The target was a nuclear transport factor 2 family protein from Comamonadaceae, or possibly one domain of it.

Target sequence: MNFGTFISSSGRRAALAALALFALAGCASLQPATPEEAVSARAAQRWKALIAHDWPAAYEFLTPAFRATMNVERYAYRFVGVPRWLDATAVRSAKCEEDRCTVVVNIVVDYPTKANTKTLNTDVTETWLREDGQWYKYEAM

The binder was a 115-residue nanobody, numbered here sequentially along its chain.

Starting sequence: QVQLQESGGGLVQAGGSLRLSCAVSGITVSHNTMYWYRQAPGKQRELVAIIFNSDMILYADSAKGRFTISRDNTKNTVYLQMDNLKPEDTAVYYCNAFVRGTQYWGQGTQVTVSS

The two are predicted to dock like this:
């Protein structure tokens, strides 16, 4: 009589119980995202739109106050002639106090030189504001 | 007939400050990406700072924390504030505009930082 037969039945029940307990712990992960997690996800999504030149998508991340003063067509014109953004590899950090976050994003951009183009890897710092339960990127006029 | 004219260079002691100006005509600084470059003797011209028409600002590592690029749209002028200057900042500084694939350069302004 093989140990494998009994172990197999017990192992499956234990695995299901472990999965159920892990699922219950996974249900505890229904906790709301922290402000830092929420704003980091939004910042990353905005940068994907910027790299894709999807100006309407990027525009929707901006504060309502900015969008009230600048429509999407005028916003898109601000990018005419901008060198390409090649990558926004990671949100390096996000730090939030109440309704304001400071987010640091690492980007890669090309820029012209006298004879060719070169790349710059650098960090940009962004201010994000919470309005009506959502995080928006602050943009100066 | 895009024209850029740099000014504000000079001789300064290490630790000092200078503010460079780039007066621009033929384009608006608010609608174009503007750049500062520099070229030290015997070296290739290198980027210092970028100001995008979207207000995003980028610095080369050599400039971070010491230099500030800005613009005044009413004067159609771009600035480079240089603080805590070091002898290795000695160079000719150039303003540049990148307009529809064409680069426009100023004549440059000399910055000399003595020990």

The starting site included the target's helical W47, R78 and F79, loop residues V82 and P83, and a largely nonpolar strand surface with W85, I107, L120, T122 and V124. It also took in the stretch from Y111 to K114.

All structures and outcomes described here came from computation, and none was measured in an experiment. Each mutant was built from, and compared with, the best binder so far, called the incumbent.

## Mutant 1: L58N and F98N

In the binder's CDR2, L58 lay against target I107, L120 and T122, while F98 in CDR3 rested on target P112. Changing both to asparagine was predicted to be very harmful. No reliable binding mode emerged, perhaps because small polar amides were poor substitutes for hydrophobic side chains.

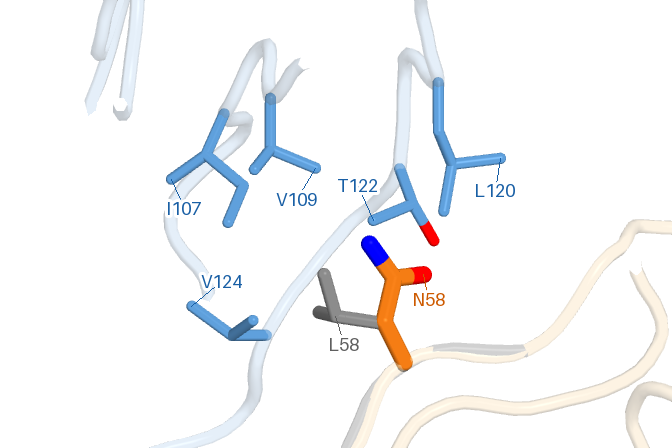
L58N, overlaid on the earlier pose near I107, L120 and T122, with the old side chain gray, the new one orange and target residues blue. Here and below, any dashes link polar atoms that lie close in one sampled model; only those that persist from model to model count as bonds in the text.

## Mutant 2: Y35R and S54D

Y35 in CDR1 touched target P83 and P112, and S54 in CDR2 touched target F79. The calculation strongly disfavored this pair and could not place the binder with confidence. Both mutations put charge beside nonpolar groups, so either could have been responsible.

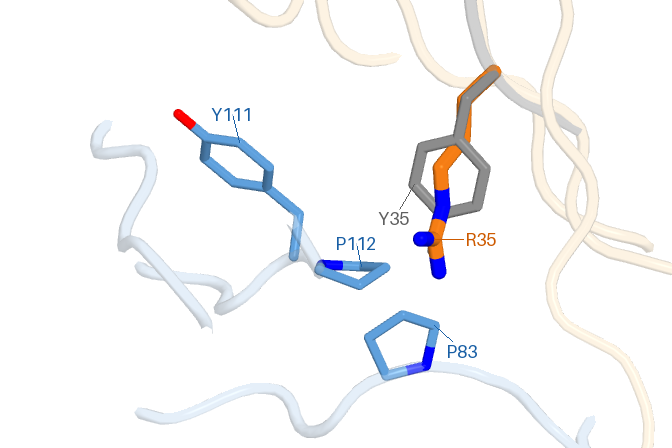
Y35R, overlaid on the earlier pose near target P83, Y111 and P112.

## Mutant 3: S54T and Q103E

S54 still met target F79, while Q103 in CDR3 lay on target P112 and hydrogen-bonded to the T113 backbone. The mutant scored below the incumbent. Its pose was uncertain, leaving no contacts to explain why.

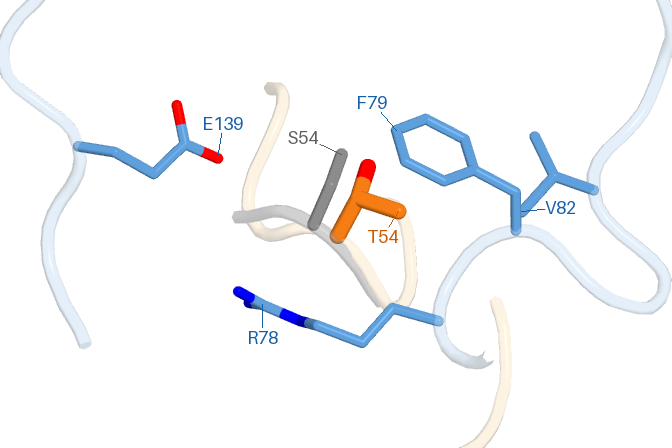
S54T beside target R78, F79 and V82.

## Mutant 4: F52L and I57P

Both positions were in CDR2, where F52 leaned on target V82 and I57 had no lasting contact. Together the mutations were computed to be favorable, and this mutant became the incumbent.

L52 reached target W85 as well as V82, while P57 only grazed target V124. Target L120 switched partners from binder L58 to framework L47. Leucine may have fitted the nonpolar patch better, or proline may have stiffened the loop; their contributions were not separated.

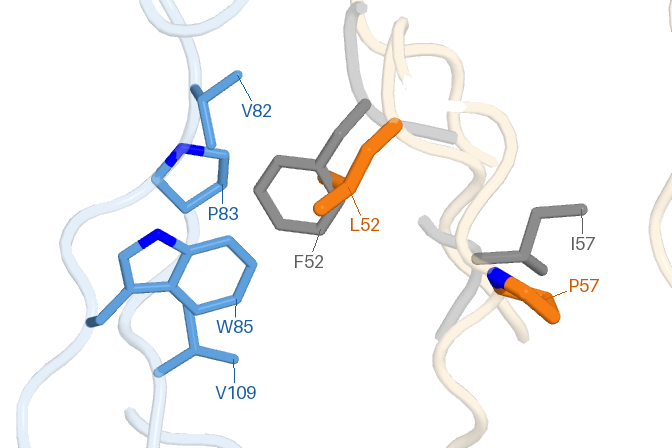
F52L and I57P with target V82, P83, W85 and V109.

## Mutant 5: L58W

L58 now sat against target I107 and T122. Tryptophan here scored far below the incumbent and gave no dependable pose. The bulky ring probably did not fit against the strands, suggesting that hydrophobicity alone was not enough.

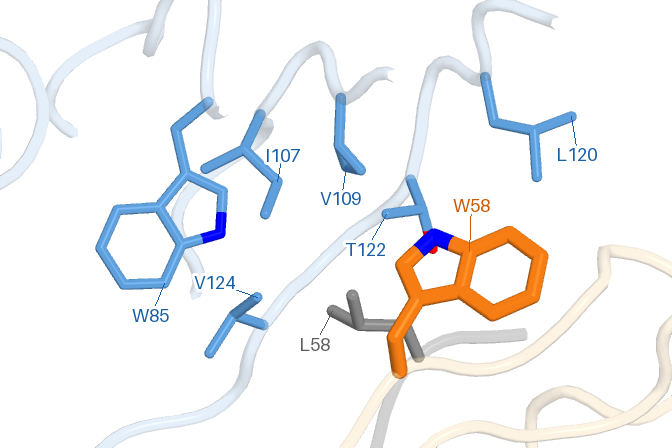
L58W among target I107, V109, L120 and T122.

## Mutant 6: L52H

L52 was in contact with target V82 and W85. Histidine was predicted to be harmless but no improvement, so leucine stayed. H52 kept both partners and added target P83, while binder H31 met target Y77 and binder S54 met target F79. A ring of similar bulk could apparently cover the same patch despite being more polar.

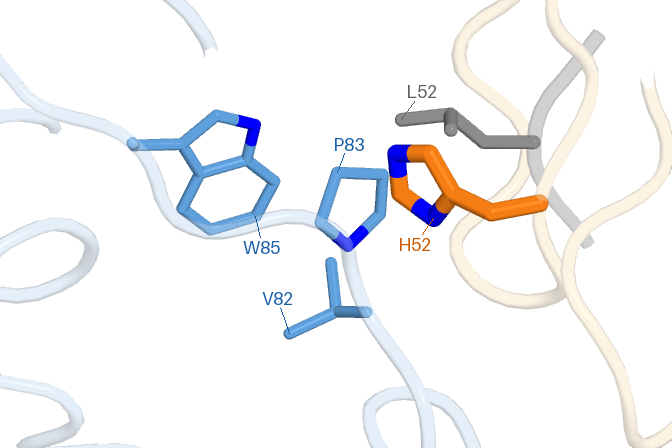
L52H beside target V82, P83 and W85.

## Mutant 7: S54Y

In this incumbent, S54 only brushed target R78 and E139. The calculation favored tyrosine, which was carried forward. Y54 packed against target R78, a contact that binder N53 gave up. An aromatic ring offers a broad face to arginine's long side chain, which may explain the gain.

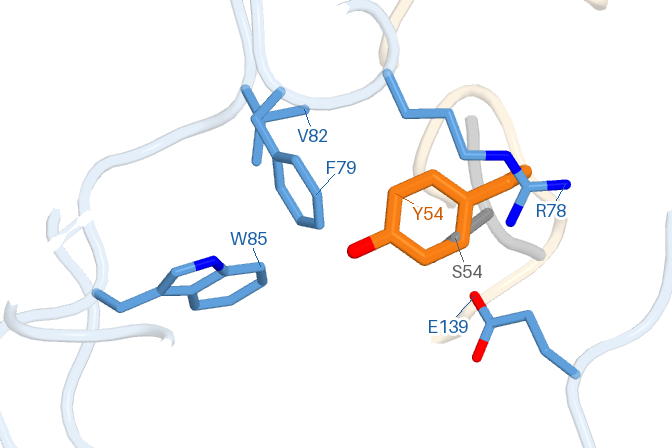
S54Y near target R78, F79, V82 and E139.

## Mutant 8: Y35F and L58A

Y35 rested on target P112, and L58 on target T122. This combination was computed to be highly unfavorable. Both new residues retained those partners, but binder L52 lost target V82 and binder M56 lost target V124. Shortening residue 58 may have loosened CDR2 packing, though the missing tyrosine hydroxyl could also have mattered.

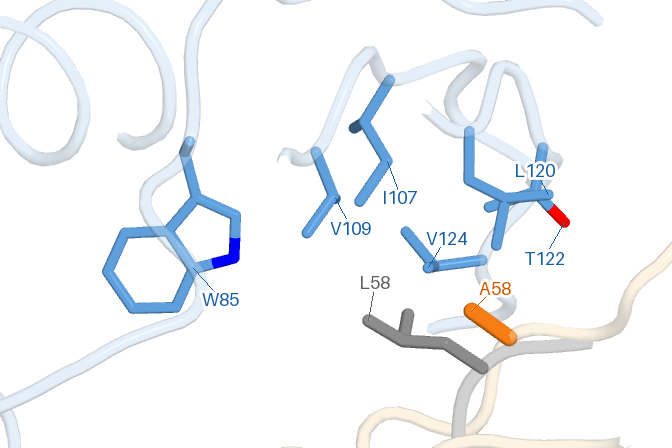
L58A facing target I107, V109, L120 and T122.

## Mutant 9: F98W and Q103E

F98 and Q103 both touched target P112, and Q103 also hydrogen-bonded to the target's T113 backbone. The double change was predicted to be helpful and gave a new incumbent.

W98 spread across target P112, T113 and K114, whereas E103 lost the hydrogen bond and barely reached K114. Binder I50 gained target Y111, while binder Y35 and Y37 lost, respectively, packing and a backbone hydrogen bond with target P112. The larger ring was a plausible source of the gain, especially as Q103E had appeared in the disfavored mutant 3, but neither mutation was tested alone.

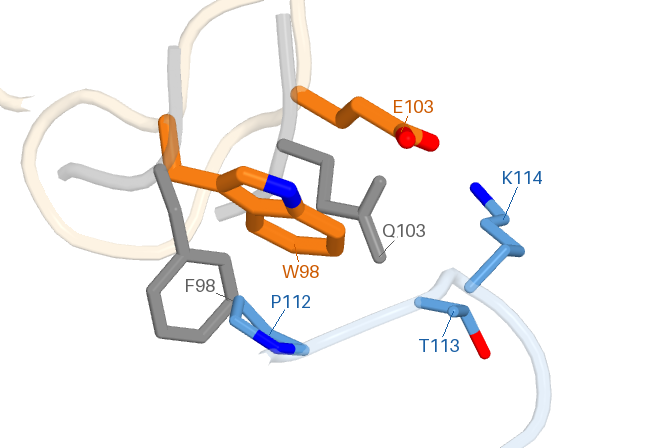
F98W and Q103E along target P112, T113 and K114.

## Mutant 10: Y35D

Y35 now made only glancing contact with target P83, Y111 and P112. Aspartate was heavily disfavored by the calculation, and no trustworthy pose was found. Even a lightly touching ring may have filled useful space, and a charge would be costly to bury among prolines and an aromatic ring.

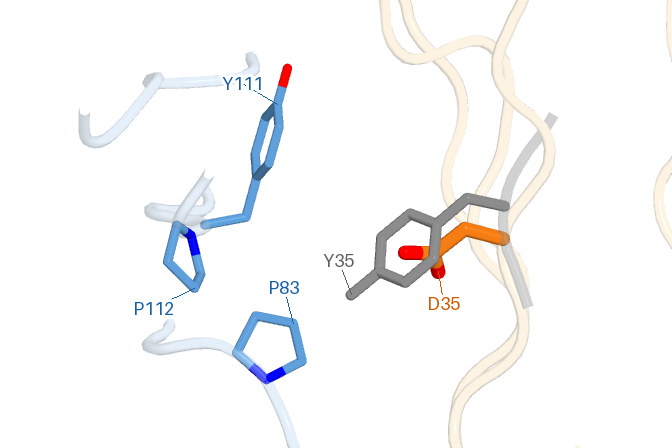
Y35D near target P83, Y111 and P112.

## Mutant 11: D55G

D55 in CDR2 had begun with a salt bridge to target R78, but no longer had a stable partner. The glycine mutant scored above the incumbent and replaced it. G55 made no persistent contact either, so contacts did not explain the result. Glycine may have eased the loop's turn.

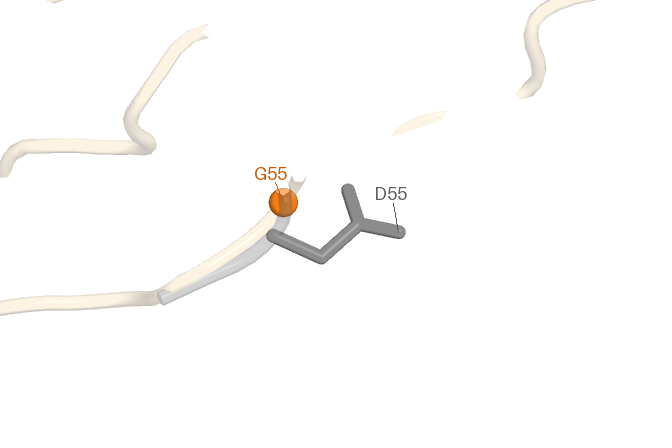
D55G, with no target residue close enough to be drawn.

## Mutant 12: Y35P and L58W

Y35 was again resting on target P112, while L58 met target V109 and T122. The pair was predicted to be severely harmful, with no convincing binding mode. L58W had already been costly alone, and proline may additionally have disturbed the backbone at position 35.

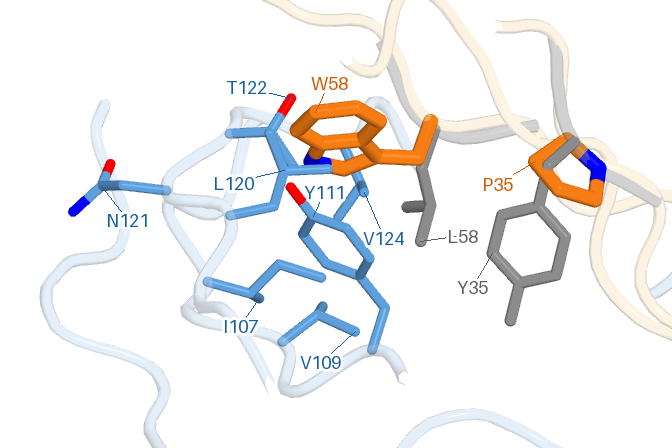
L58W and Y35P, overlaid on the earlier pose near target V109, Y111, L120 and T122.

## Mutant 13: Y54E and Y59V

Y54 by now covered target R78, F79 and V82, and Y59 in CDR2 hydrogen-bonded through its backbone to target T122. This mutant scored well below the incumbent.

V59 preserved that bond. E54 kept the packing partners and made a backbone hydrogen bond to target R78, but approached the like charge of target E139. Binder L52 lost target V82, and binder N53 lost its bond to the R78 backbone. Repulsion may have contributed, although the valine could not be ruled out.

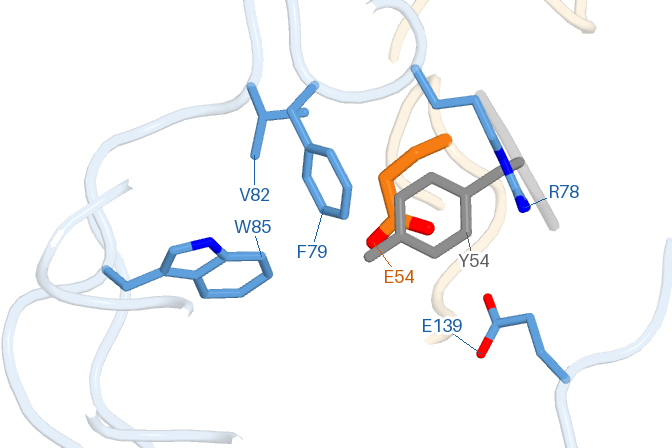
Y54E near target R78, F79, V82 and E139.

## Mutant 14: Y54T

Here Y54, lying across target R78, F79 and V82, was changed alone. Threonine was computed to be unfavorable. T54 packed on R78 and bonded to it through its backbone, but lost F79 and V82, while binder L58 lost target V109. The short side chain probably could not span the patch.

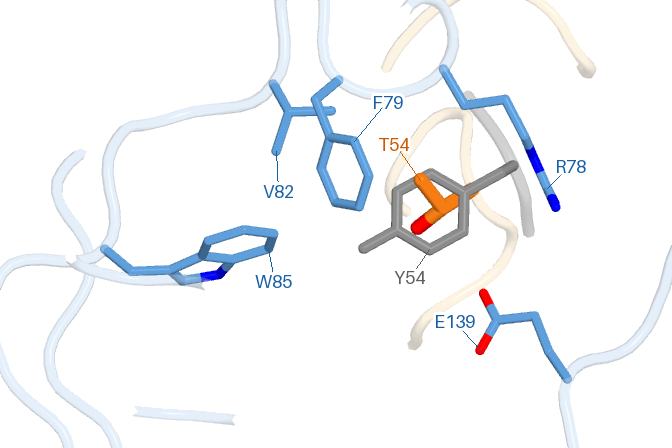
Y54T beside target R78, F79 and V82.

## Mutant 15: L52S and Y59F

L52 nestled against target V82, P83 and W85, and the Y59 backbone bonded to target T122. The calculation disfavored these mutations by a wide margin.

F59 kept its bond, but S52 only skimmed V82 and P83. Binder Y54 lost V82 while gaining a hydrogen bond to target E139, and binder N53 lost its bond to target R78. Serine was likely too small and polar to replace leucine, though it was not tested alone.

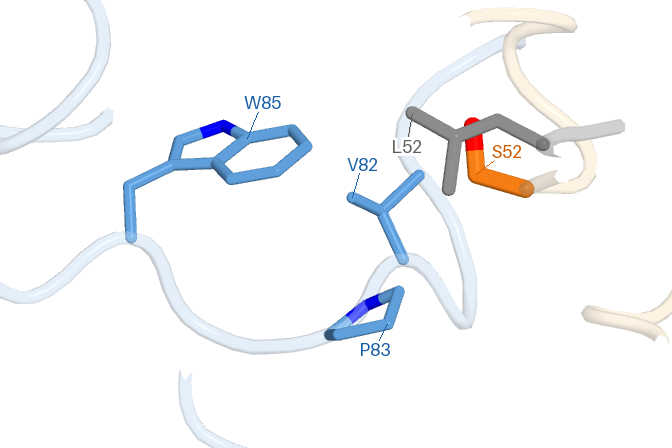
L52S near target V82, P83 and W85.

## Mutant 16: L52P and Y59F

The same positions changed again, with L52 starting on target V82, P83 and W85 and Y59 bonded to target T122. The result was predicted to be harmful, though less so than the serine version.

F59 again held its bond, and P52 packed only on P83. Binder T33 and N53 formed new hydrogen bonds to the backbones of target G81 and V82, respectively, but binder Y54 lost V82 and binder M56 lost target W47. Since both mutants shared Y59F, proline appeared better tolerated than serine, perhaps because it retained some nonpolar contact.

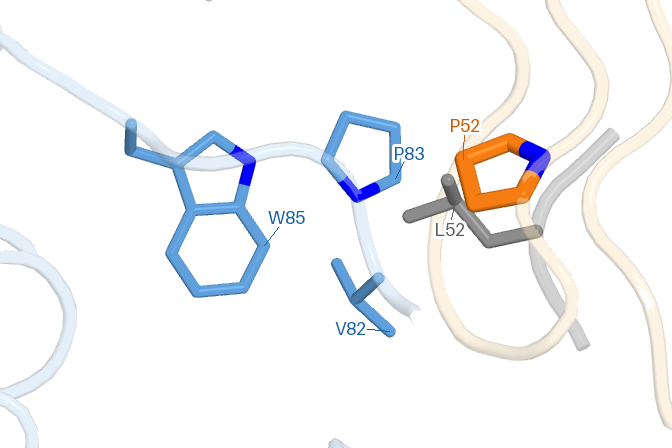
L52P near target V82, P83 and W85.

## Mutant 17: I50T and Y54W

I50 in CDR2 lightly touched target Y111 and L120, while Y54 covered target R78, F79 and V82. The mutant scored far below the incumbent.

W54 kept those partners, added target W85 and hydrogen-bonded to target E139. T50 had no consistent contact, and binder T33 lost target P83. Extra contacts at position 54 thus did not ensure a gain. Isoleucine may have supported the surrounding packing, or tryptophan may have been too large.

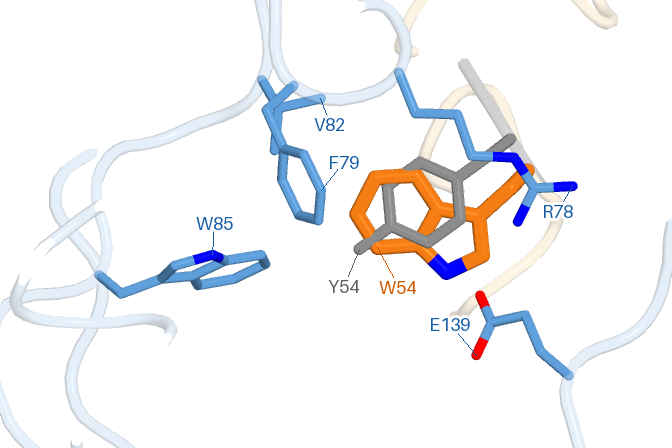
Y54W among target R78, F79, V82, W85 and E139.

## The overall best design

Mutant 11 was the best overall, carrying F52L, S54Y, D55G, I57P, F98W and Q103E. It scored far above the starting nanobody, and its interface was predicted with confidence.

Final sequence: QVQLQESGGGLVQAGGSLRLSCAVSGITVSHNTMYWYRQAPGKQRELVAIILNYGMPLYADSAKGRFTISRDNTKNTVYLQMDNLKPEDTAVYYCNAWVRGTEYWGQGTQVTVSS

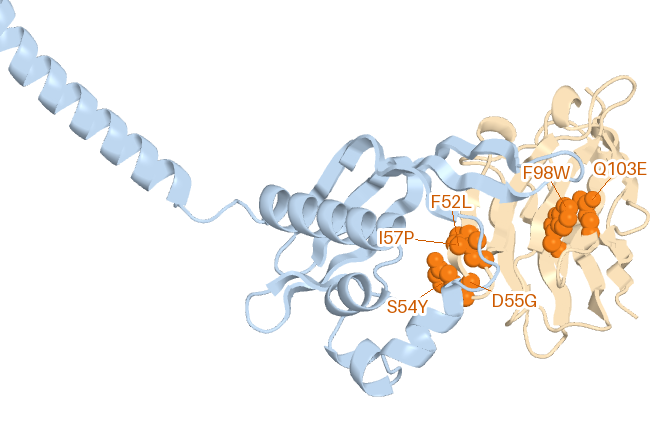
The final complex, with the target pale blue, the binder pale orange and side chains that differ from the start as orange spheres.

## What the target wants

The predictions favored a mostly nonpolar interface centered on CDR2. Binder position 52 suited a medium-sized side chain, leucine or histidine, against target V82, P83 and W85. Position 54 did best with tyrosine across target R78, F79 and V82. Binder M56 covered target W47 and V124, and L58 fitted against target V109 and T122. Hydrogen bonds from binder N53 to the target's R78 backbone, and from the binder's Y59 backbone to target T122, complemented this packing.

Elsewhere, binder T33 met target P83, and binder L47 met target Y111 and L120. The calculations favored aromatic residues around target P112, keeping binder Y35 and accepting W98 together with E103. They also preferred glycine to an unpaired aspartate at position 55.

The clearest changes to avoid, each predicted to be harmful alone, were aspartate at 35, threonine in place of tyrosine at 54, and tryptophan at 58. Paired mutations also cautioned, less conclusively, against shrinking residues 52 or 58 and against placing an acidic side chain at 54, near target E139.